Nanobody substitutions against a YtzH-like protein

A helical glutamate stands out on this target, a YtzH-like protein from Bacillaceae: the starting nanobody holds it with both a tyrosine and an arginine. Around it lie more acidic and polar residues and a small leucine patch.

Target sequence: MPLSTNDKLSLIKDLLRSHQSEHFLTRNEREQLTQLLSNLADETTLDSRISDTISQISSANYTDTLDAQAVNMWIEQL

Starting nanobody: EVQLVESGGGVVQPGGSLRLSCVASRITISGRFMAWYRQTPGNQRDWLATISDKGGTTYADSVKGRFTVSRDNAKNTVYLQMNSLRPEDTALYYCRDFKEGYWGQGTLVTVSS

Co-folded model of the target and the binder:
């Protein structure tokens, strides 16, 4: 029962919404976000705009610097 | 007005099983990703499992293979089947709607011998 590519994108968006609401991600949420982003980074069929957005989220997640304005922008771009 | 109501918690022995339910009202779960979280004493709520609107699932490593999330959109209900329960699974279990960020009030699961 693996997640489809669209499911992964939707879940990333939902995790970003959780961050907006709670002002943080929990340990398991962050681990899930990291796994989703890594899986999508290997995806060769992503539109370049989406791929760029994924790269930006990956950088912010790696540095633990999710900014509220950036998160809001990424939710809209996805 | 939106309510998520968890039920099915209780006391079980290690190795036992429980099935939790989360019934939603004033929203439809159709088209929504739904999730289960739990909270142990002294800690914040933490994610366990998500089910997509089409039935795709993902799990935290600590529960993978033991817990199964499912949904019945006709009953507006999400389930968590918990097998091979361990004392560290003792927690208050919450259902969550990711789209609007609603939380239930929780159902208590105690795993002790």
């Amino acid at each position: 029962m693996p997640l489809s590519t669209n499911d992964k994108l939707s879940l990333i968006k939902d995790l970003l919404r959780s961050h907006q609401s709670e002002h943080f991600l929990t340990r398991n949420e962050r681990e899930q976000l990291t796994q989703l982003l890594s899986n999508l980074a290997d995806e060769t069929t992503l539109d370049s705009r989406i791929s760029d957005t994924i790269s930006q989220i990956s950088s912010a997640n790696y540095t633990d610097t999710l900014d509220a304005q950036a998160v809001n922008m990424w939710i809209e771009q996805l | 007005e939106v309510q998520l109501v968890e039920s099915g918690g209780g006391v079980v022995q290690p190795g036992g099983s429980l099935r939790l339910s989360c019934v939603a009202s004033r929203i439809t779960i159709s088209g929504r990703f739904m999730a289960w979280y739990r909270q142990t004493p002294g800690n914040q709520r933490d994610w366990l499992a998500t089910i997509s609107d089409k039935g795709g699932t993902t799990y935290a490593d600590s529960v993978k293979g033991r817990f199964t999330v499912s949904r019945d959109n006709a009953k507006n209900t999400v389930y968590l089947q918990m097998n091979s329960l361990r004392p560290e699974d003792t927690a208050l279990y919450y259902c969550r709607d990711f789209k609007e960020g609603y939380w239930g009030q929780g159902t208590l699961v105690t795993v002790s011998s």

All structures and effects here come from computation, with nothing measured in the lab. Numbering runs sequentially along each chain, without an antibody scheme. Substitutions are always in the nanobody, and each mutant is compared with the working design, the best so far.

1. T28->S, D53->S and T58->S come together. T28 has no stable contact, D53 sits near the like-charged target D7, and T58 rests on target L3. The modelled interface deteriorates sharply. No reliable binding pose emerges, so any benefit from removing the charge cannot be seen.

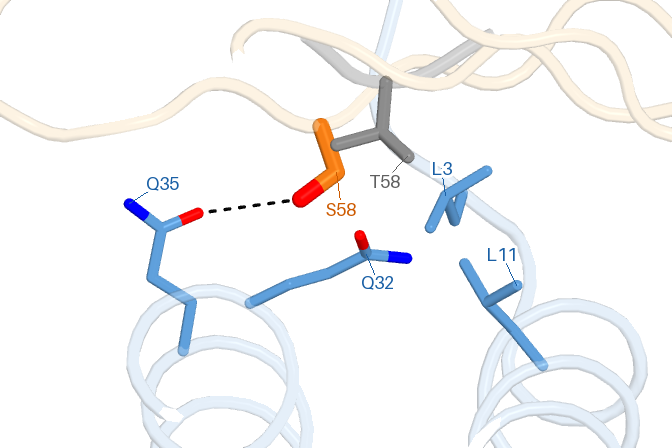
T58->S near target L3, L11 and Q32, with the old side chain gray, the new one orange and target residues blue. Dashes in these pictures mark polar contacts in a single prediction; the discussion ignores those that don't recur across predictions.

2. T50->W and T58->N replace CDR2 threonines lying against target L11 and L3, respectively. The result is a large deterioration, with no dependable pose. Tryptophan may be too big for the space beside L11, though neither substitution is tested alone.

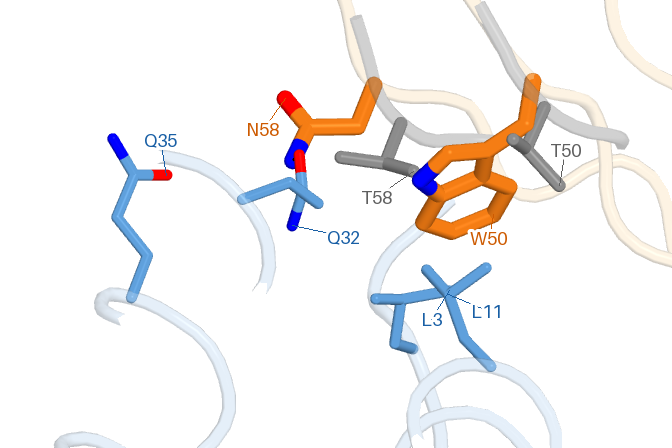
T50->W and T58->N with target L3, L11, Q32 and Q35.

3. D53->Y, G56->I and T57->F add hydrophobic bulk to CDR2. D53 neighbours target D7, while G56 and T57 graze target M1 and L3. The modelled interface deteriorates badly, and its pose is uncertain. Crowding or lost glycine flexibility could be responsible.

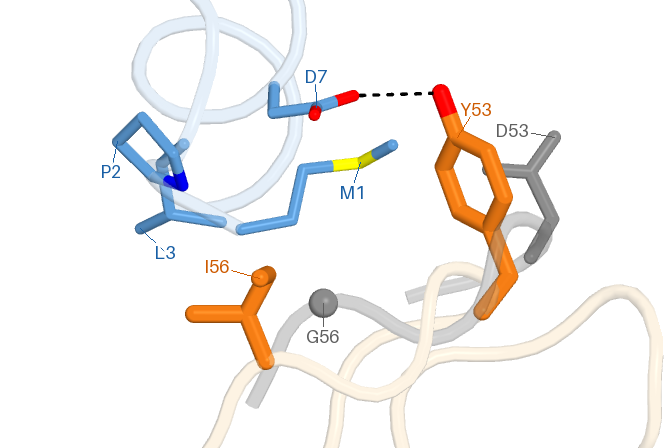
D53->Y and G56->I beside target M1, P2, L3 and D7.

4. F33->G removes a CDR1 ring that packs against target D7, S10 and L11. The modelled interface improves greatly, making this the working design. G33 only brushes target D14, but S52 now reaches target L11, the G56 backbone hydrogen-bonds to target D7, and D53 loses its unfavorable proximity to D7. F98 trades target L11 for S18. The ring probably kept neighbouring residues from settling against the helix.

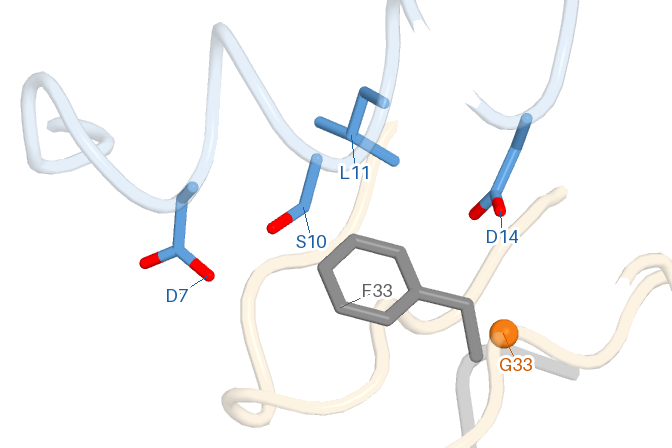
F33->G facing target D7, S10, L11 and D14.

5. D53->V and K54->R alter residues that now hydrogen-bond to target S10 and pack on target N6, respectively. A steep deterioration follows. Neither new side chain keeps a stable contact, and the hydrogen bonds from S52 and G56 to target D7 disappear, suggesting that the loop has lost its seat.

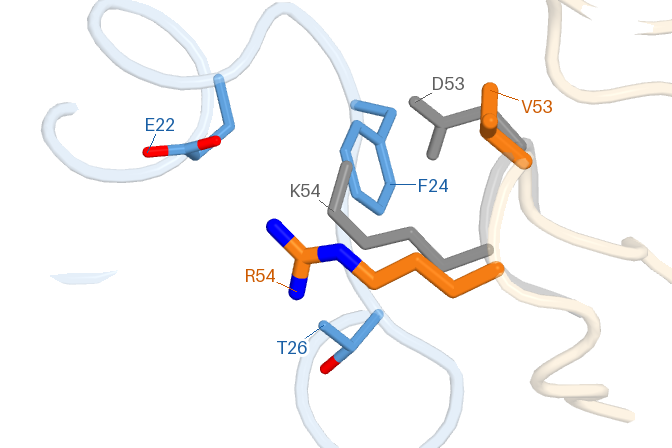
D53->V and K54->R, with the old binder overlaid on the new pose and target E22, F24 and T26 drawn.

6. S52->Y, G56->W and T57->W introduce three aromatics. S52 and the G56 backbone hydrogen-bond to target D7, S52 also touches target L11, and T57 skims target L3. The modelled interface deteriorates heavily. No credible pose remains, plausibly because the rings cannot fit where small residues approach the helix.

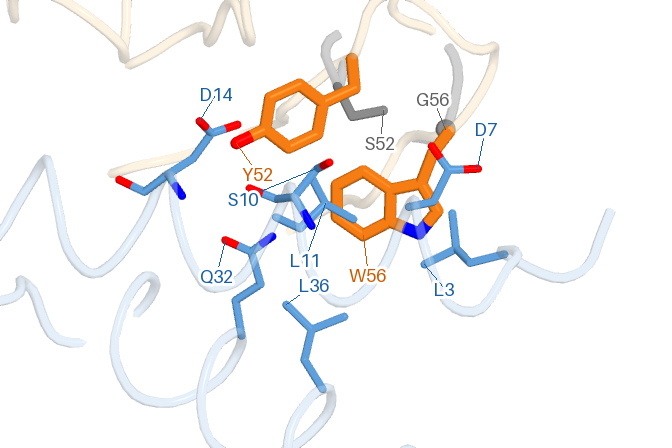
S52->Y and G56->W overlaid on the earlier pose, near target L3, D7, L11 and Q32.

7. T57->R and F98->E change a residue in faint contact with target L3 and a CDR3 ring lying on target D14 and S18. Here the modelled interface deteriorates severely, leaving no trustworthy pose. Glutamate could sacrifice packing while repelling D14, but the arginine may also contribute.

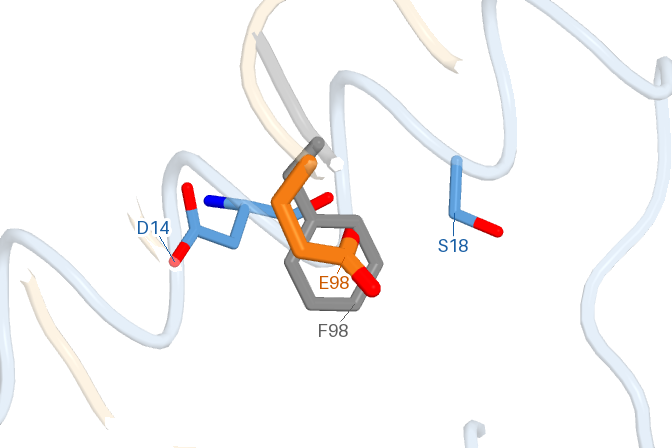
F98->E overlaid on the earlier pose, beside target D14 and S18.

8. D53->E lengthens the hydrogen-bond partner of target S10, and G55->P stiffens a position just touching target D7. The modelled interface improves, and both are carried forward. E53 keeps the S10 bond, and K54 gains packing on target D7 and S10. However, E53 approaches the like-charged target D14, and S52 and G56 lose their bonds to D7, so the contacts explain the gain only partly.

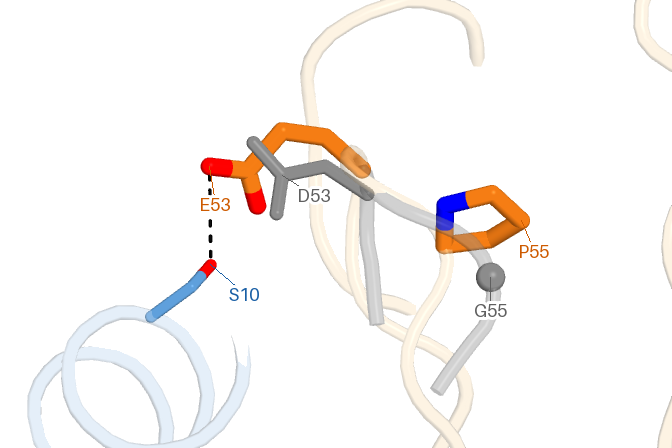
D53->E and G55->P with target S10.

9. G101->I adds a side chain where CDR3 barely meets target S21. The modelled interface deteriorates. I101 does pack against S21, and Q44 picks up target F24, so the contacts offer no clear reason.

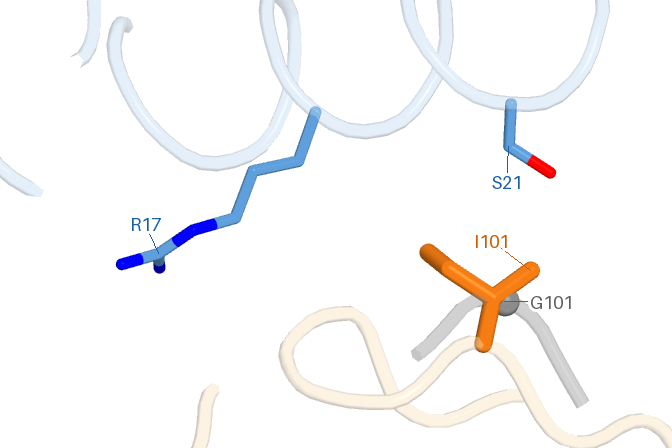
G101->I near target R17 and S21.

10. Y59->G strips away a ring that only grazes target Q32. This mutant also brings a deterioration. The faint contact persists, so the tyrosine may matter more for supporting the nanobody's own structure.

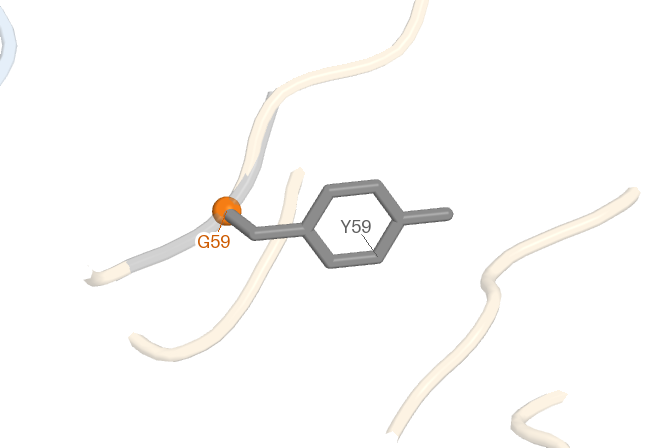
Y59->G, with no target residue close enough to draw.

11. S52->K puts a long, positive side chain in place of a serine packed against target L11. The modelled interface deteriorates drastically and has no reliable pose. Although target D7 and D14 offer opposite charges nearby, the space is probably too tight for lysine.

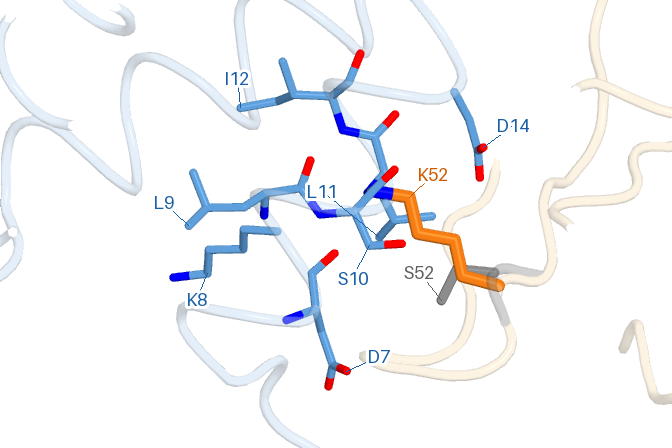
S52->K overlaid on the earlier pose, among target D7, S10, L11 and D14.

12. T58->Q and F98->H are paired. T58 now packs on target L11 and Q32 and hydrogen-bonds to Q32, while F98 covers target D14 and S18. The deterioration is large, and the pose shifts. Q58 hydrogen-bonds to target Q32 and Q35, and H98 moves onto target L11, but Y37 and W47 stop packing against target E29. The new bonds apparently cannot compensate for disturbing that framework contact.

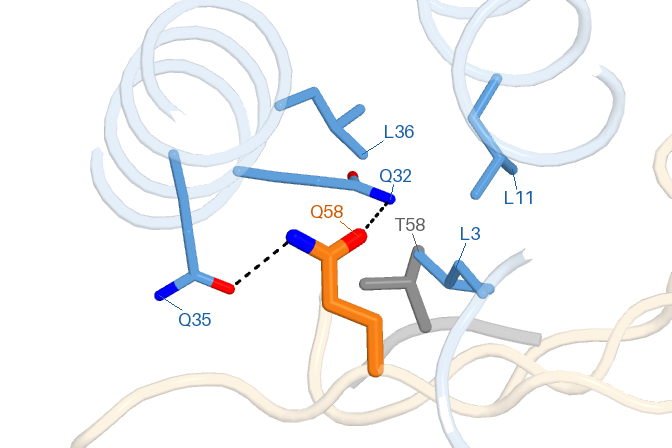
T58->Q with target L3, L11, Q32, Q35 and L36.

13. G33->R and S52->T enlarge a glycine skimming target D14 and the serine on target L11. The modelled interface deteriorates. R33 forms a salt bridge with D14, and T52 hydrogen-bonds to target D7. However, R33 also nears the positive target R17, E53 loses target S10, and W47 loses target E29. Refilling position 33 may cost more than the salt bridge returns.

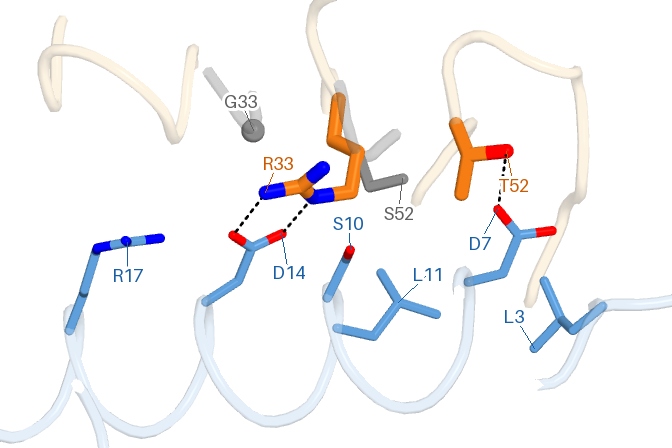
G33->R and S52->T facing target D7, S10, L11, D14 and R17.

14. S52->T, P55->G and G101->I are combined. S52 rests on target L11, while P55 and G101 barely reach target D7 and S21. This time the modelled interface improves, and all three enter the working design. T52 hydrogen-bonds to D7 and packs on both D7 and L11, F98 gains target R17, and E53 is no longer close to target D14. Threonine's hydroxyl and methyl seem suited to an acid beside a leucine, but no substitution earns sole credit. I101, unfavorable alone earlier, hardly touches S21.

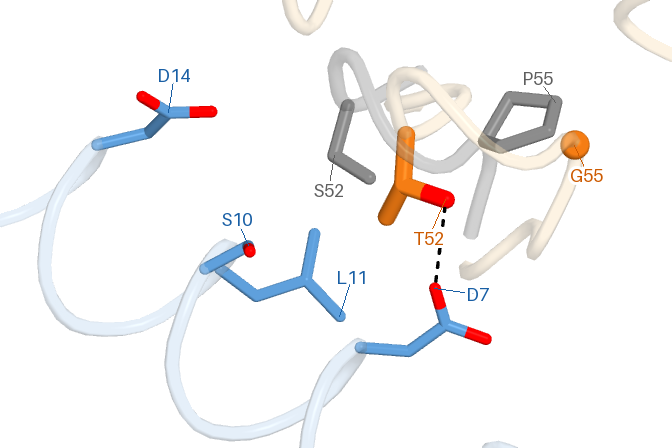
S52->T and P55->G near target D7, S10, L11 and D14.

15. G33->Q and T50->K place longer polar side chains where glycine brushes target D14 and threonine packs on target L11. The modelled interface deteriorates sharply, without a dependable pose. Both positions may be short of room, and a charge would suit the leucine poorly.

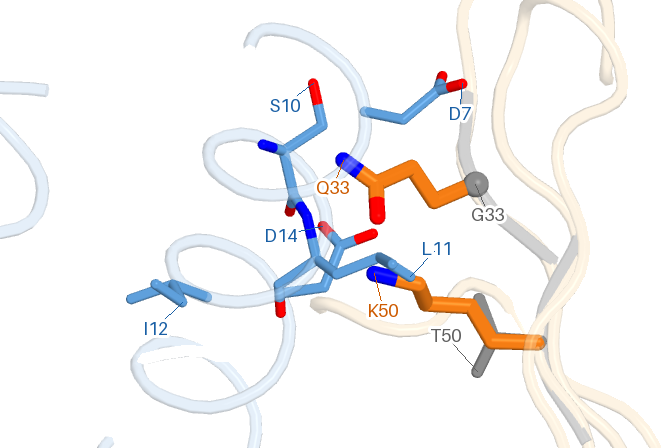
G33->Q and T50->K overlaid on the earlier pose, beside target D7, L11 and D14.

16. G33->L accompanies R96->K. G33 is barely in contact with target D14, whereas R96 hydrogen-bonds to target S18 and forms a salt bridge with target E29. A major deterioration results. L33 packs on target S10 and D14, and K96 retains the S18 bond, but the salt bridge goes. T58 also loses target Q32, hinting that added bulk at 33 unsettles the wider fit.

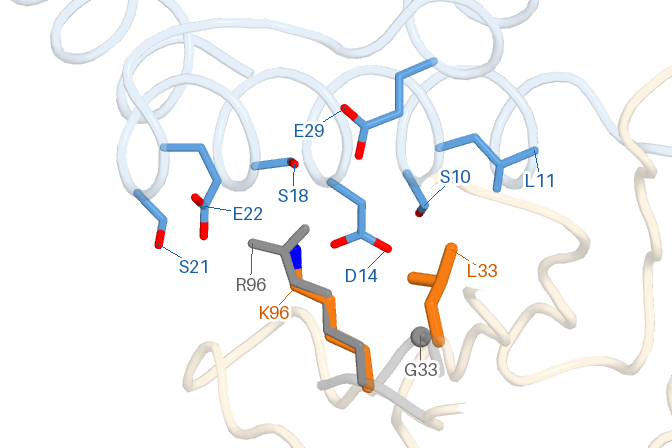
G33->L and R96->K with target S10, D14, S18 and E29.

17. T58->V, Y59->R and R96->K alter the hydrogen-bond partner of target Q32, a ring grazing Q32, and the arginine linking target S18 and E29. The modelled interface deteriorates. K96 keeps both polar links here, so lysine can reach E29. V58 packs on target L3, L11 and Q32 but cannot hydrogen-bond, and F98 loses target R17 and S18. Either loss could contribute.

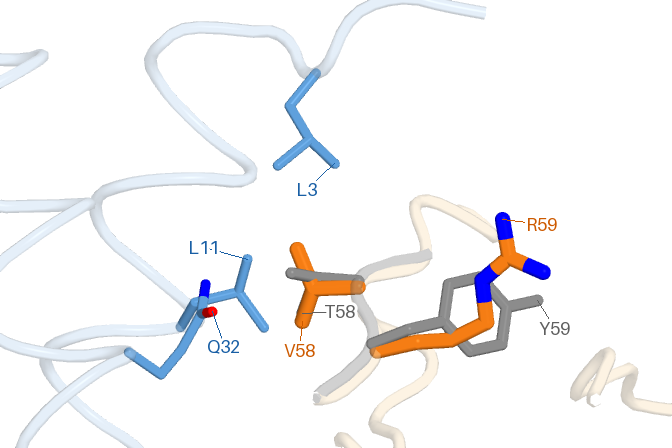
T58->V and Y59->R near target L3, L11 and Q32.

The best design overall is mutant 14, carrying F33->G, S52->T, D53->E and G101->I. Its predicted interface is confident and much better than the starting one.

Final nanobody: EVQLVESGGGVVQPGGSLRLSCVASRITISGRGMAWYRQTPGNQRDWLATITEKGGTTYADSVKGRFTVSRDNAKNTVYLQMNSLRPEDTALYYCRDFKEIYWGQGTLVTVSS

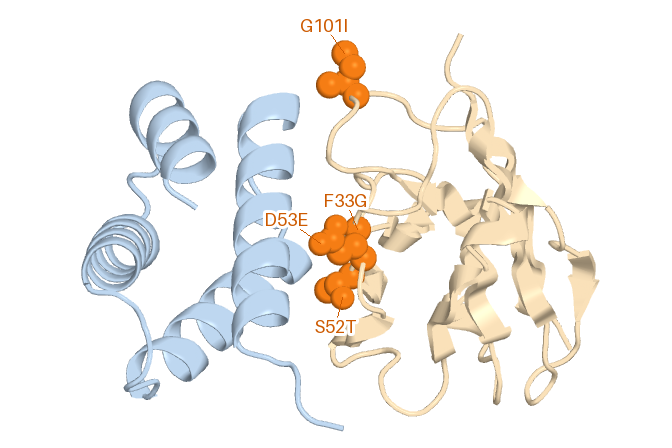
The final complex, with the target pale blue, the nanobody pale orange and side chains that differ from the start as orange spheres.

For this target, the predictions favor a polar framework anchor with compact CDR2 residues beside it. Nanobody Y37 and R96 hold target E29, D46 and W47 hydrogen-bond around target T26 and N28, and Q44 meets target F24. Of these, only R96 is varied, so their importance is mostly inferred from contacts.

Threonines at nanobody positions 50, 52 and 58 cover target L11, with the latter two hydrogen-bonding to target D7 and Q32. Phenylalanine at 98 lies across target D14, R17 and S18. The models also prefer an acidic residue at 53 and tyrosine at 59, and the clearest single gain comes from glycine at 33.

The predictions argue against refilling position 33, putting long or aromatic side chains at 50, 52 or 56, and making 98 polar, though most of that evidence comes from combined substitutions. An extra salt bridge or hydrogen bond is not expected to help if it displaces the existing fit.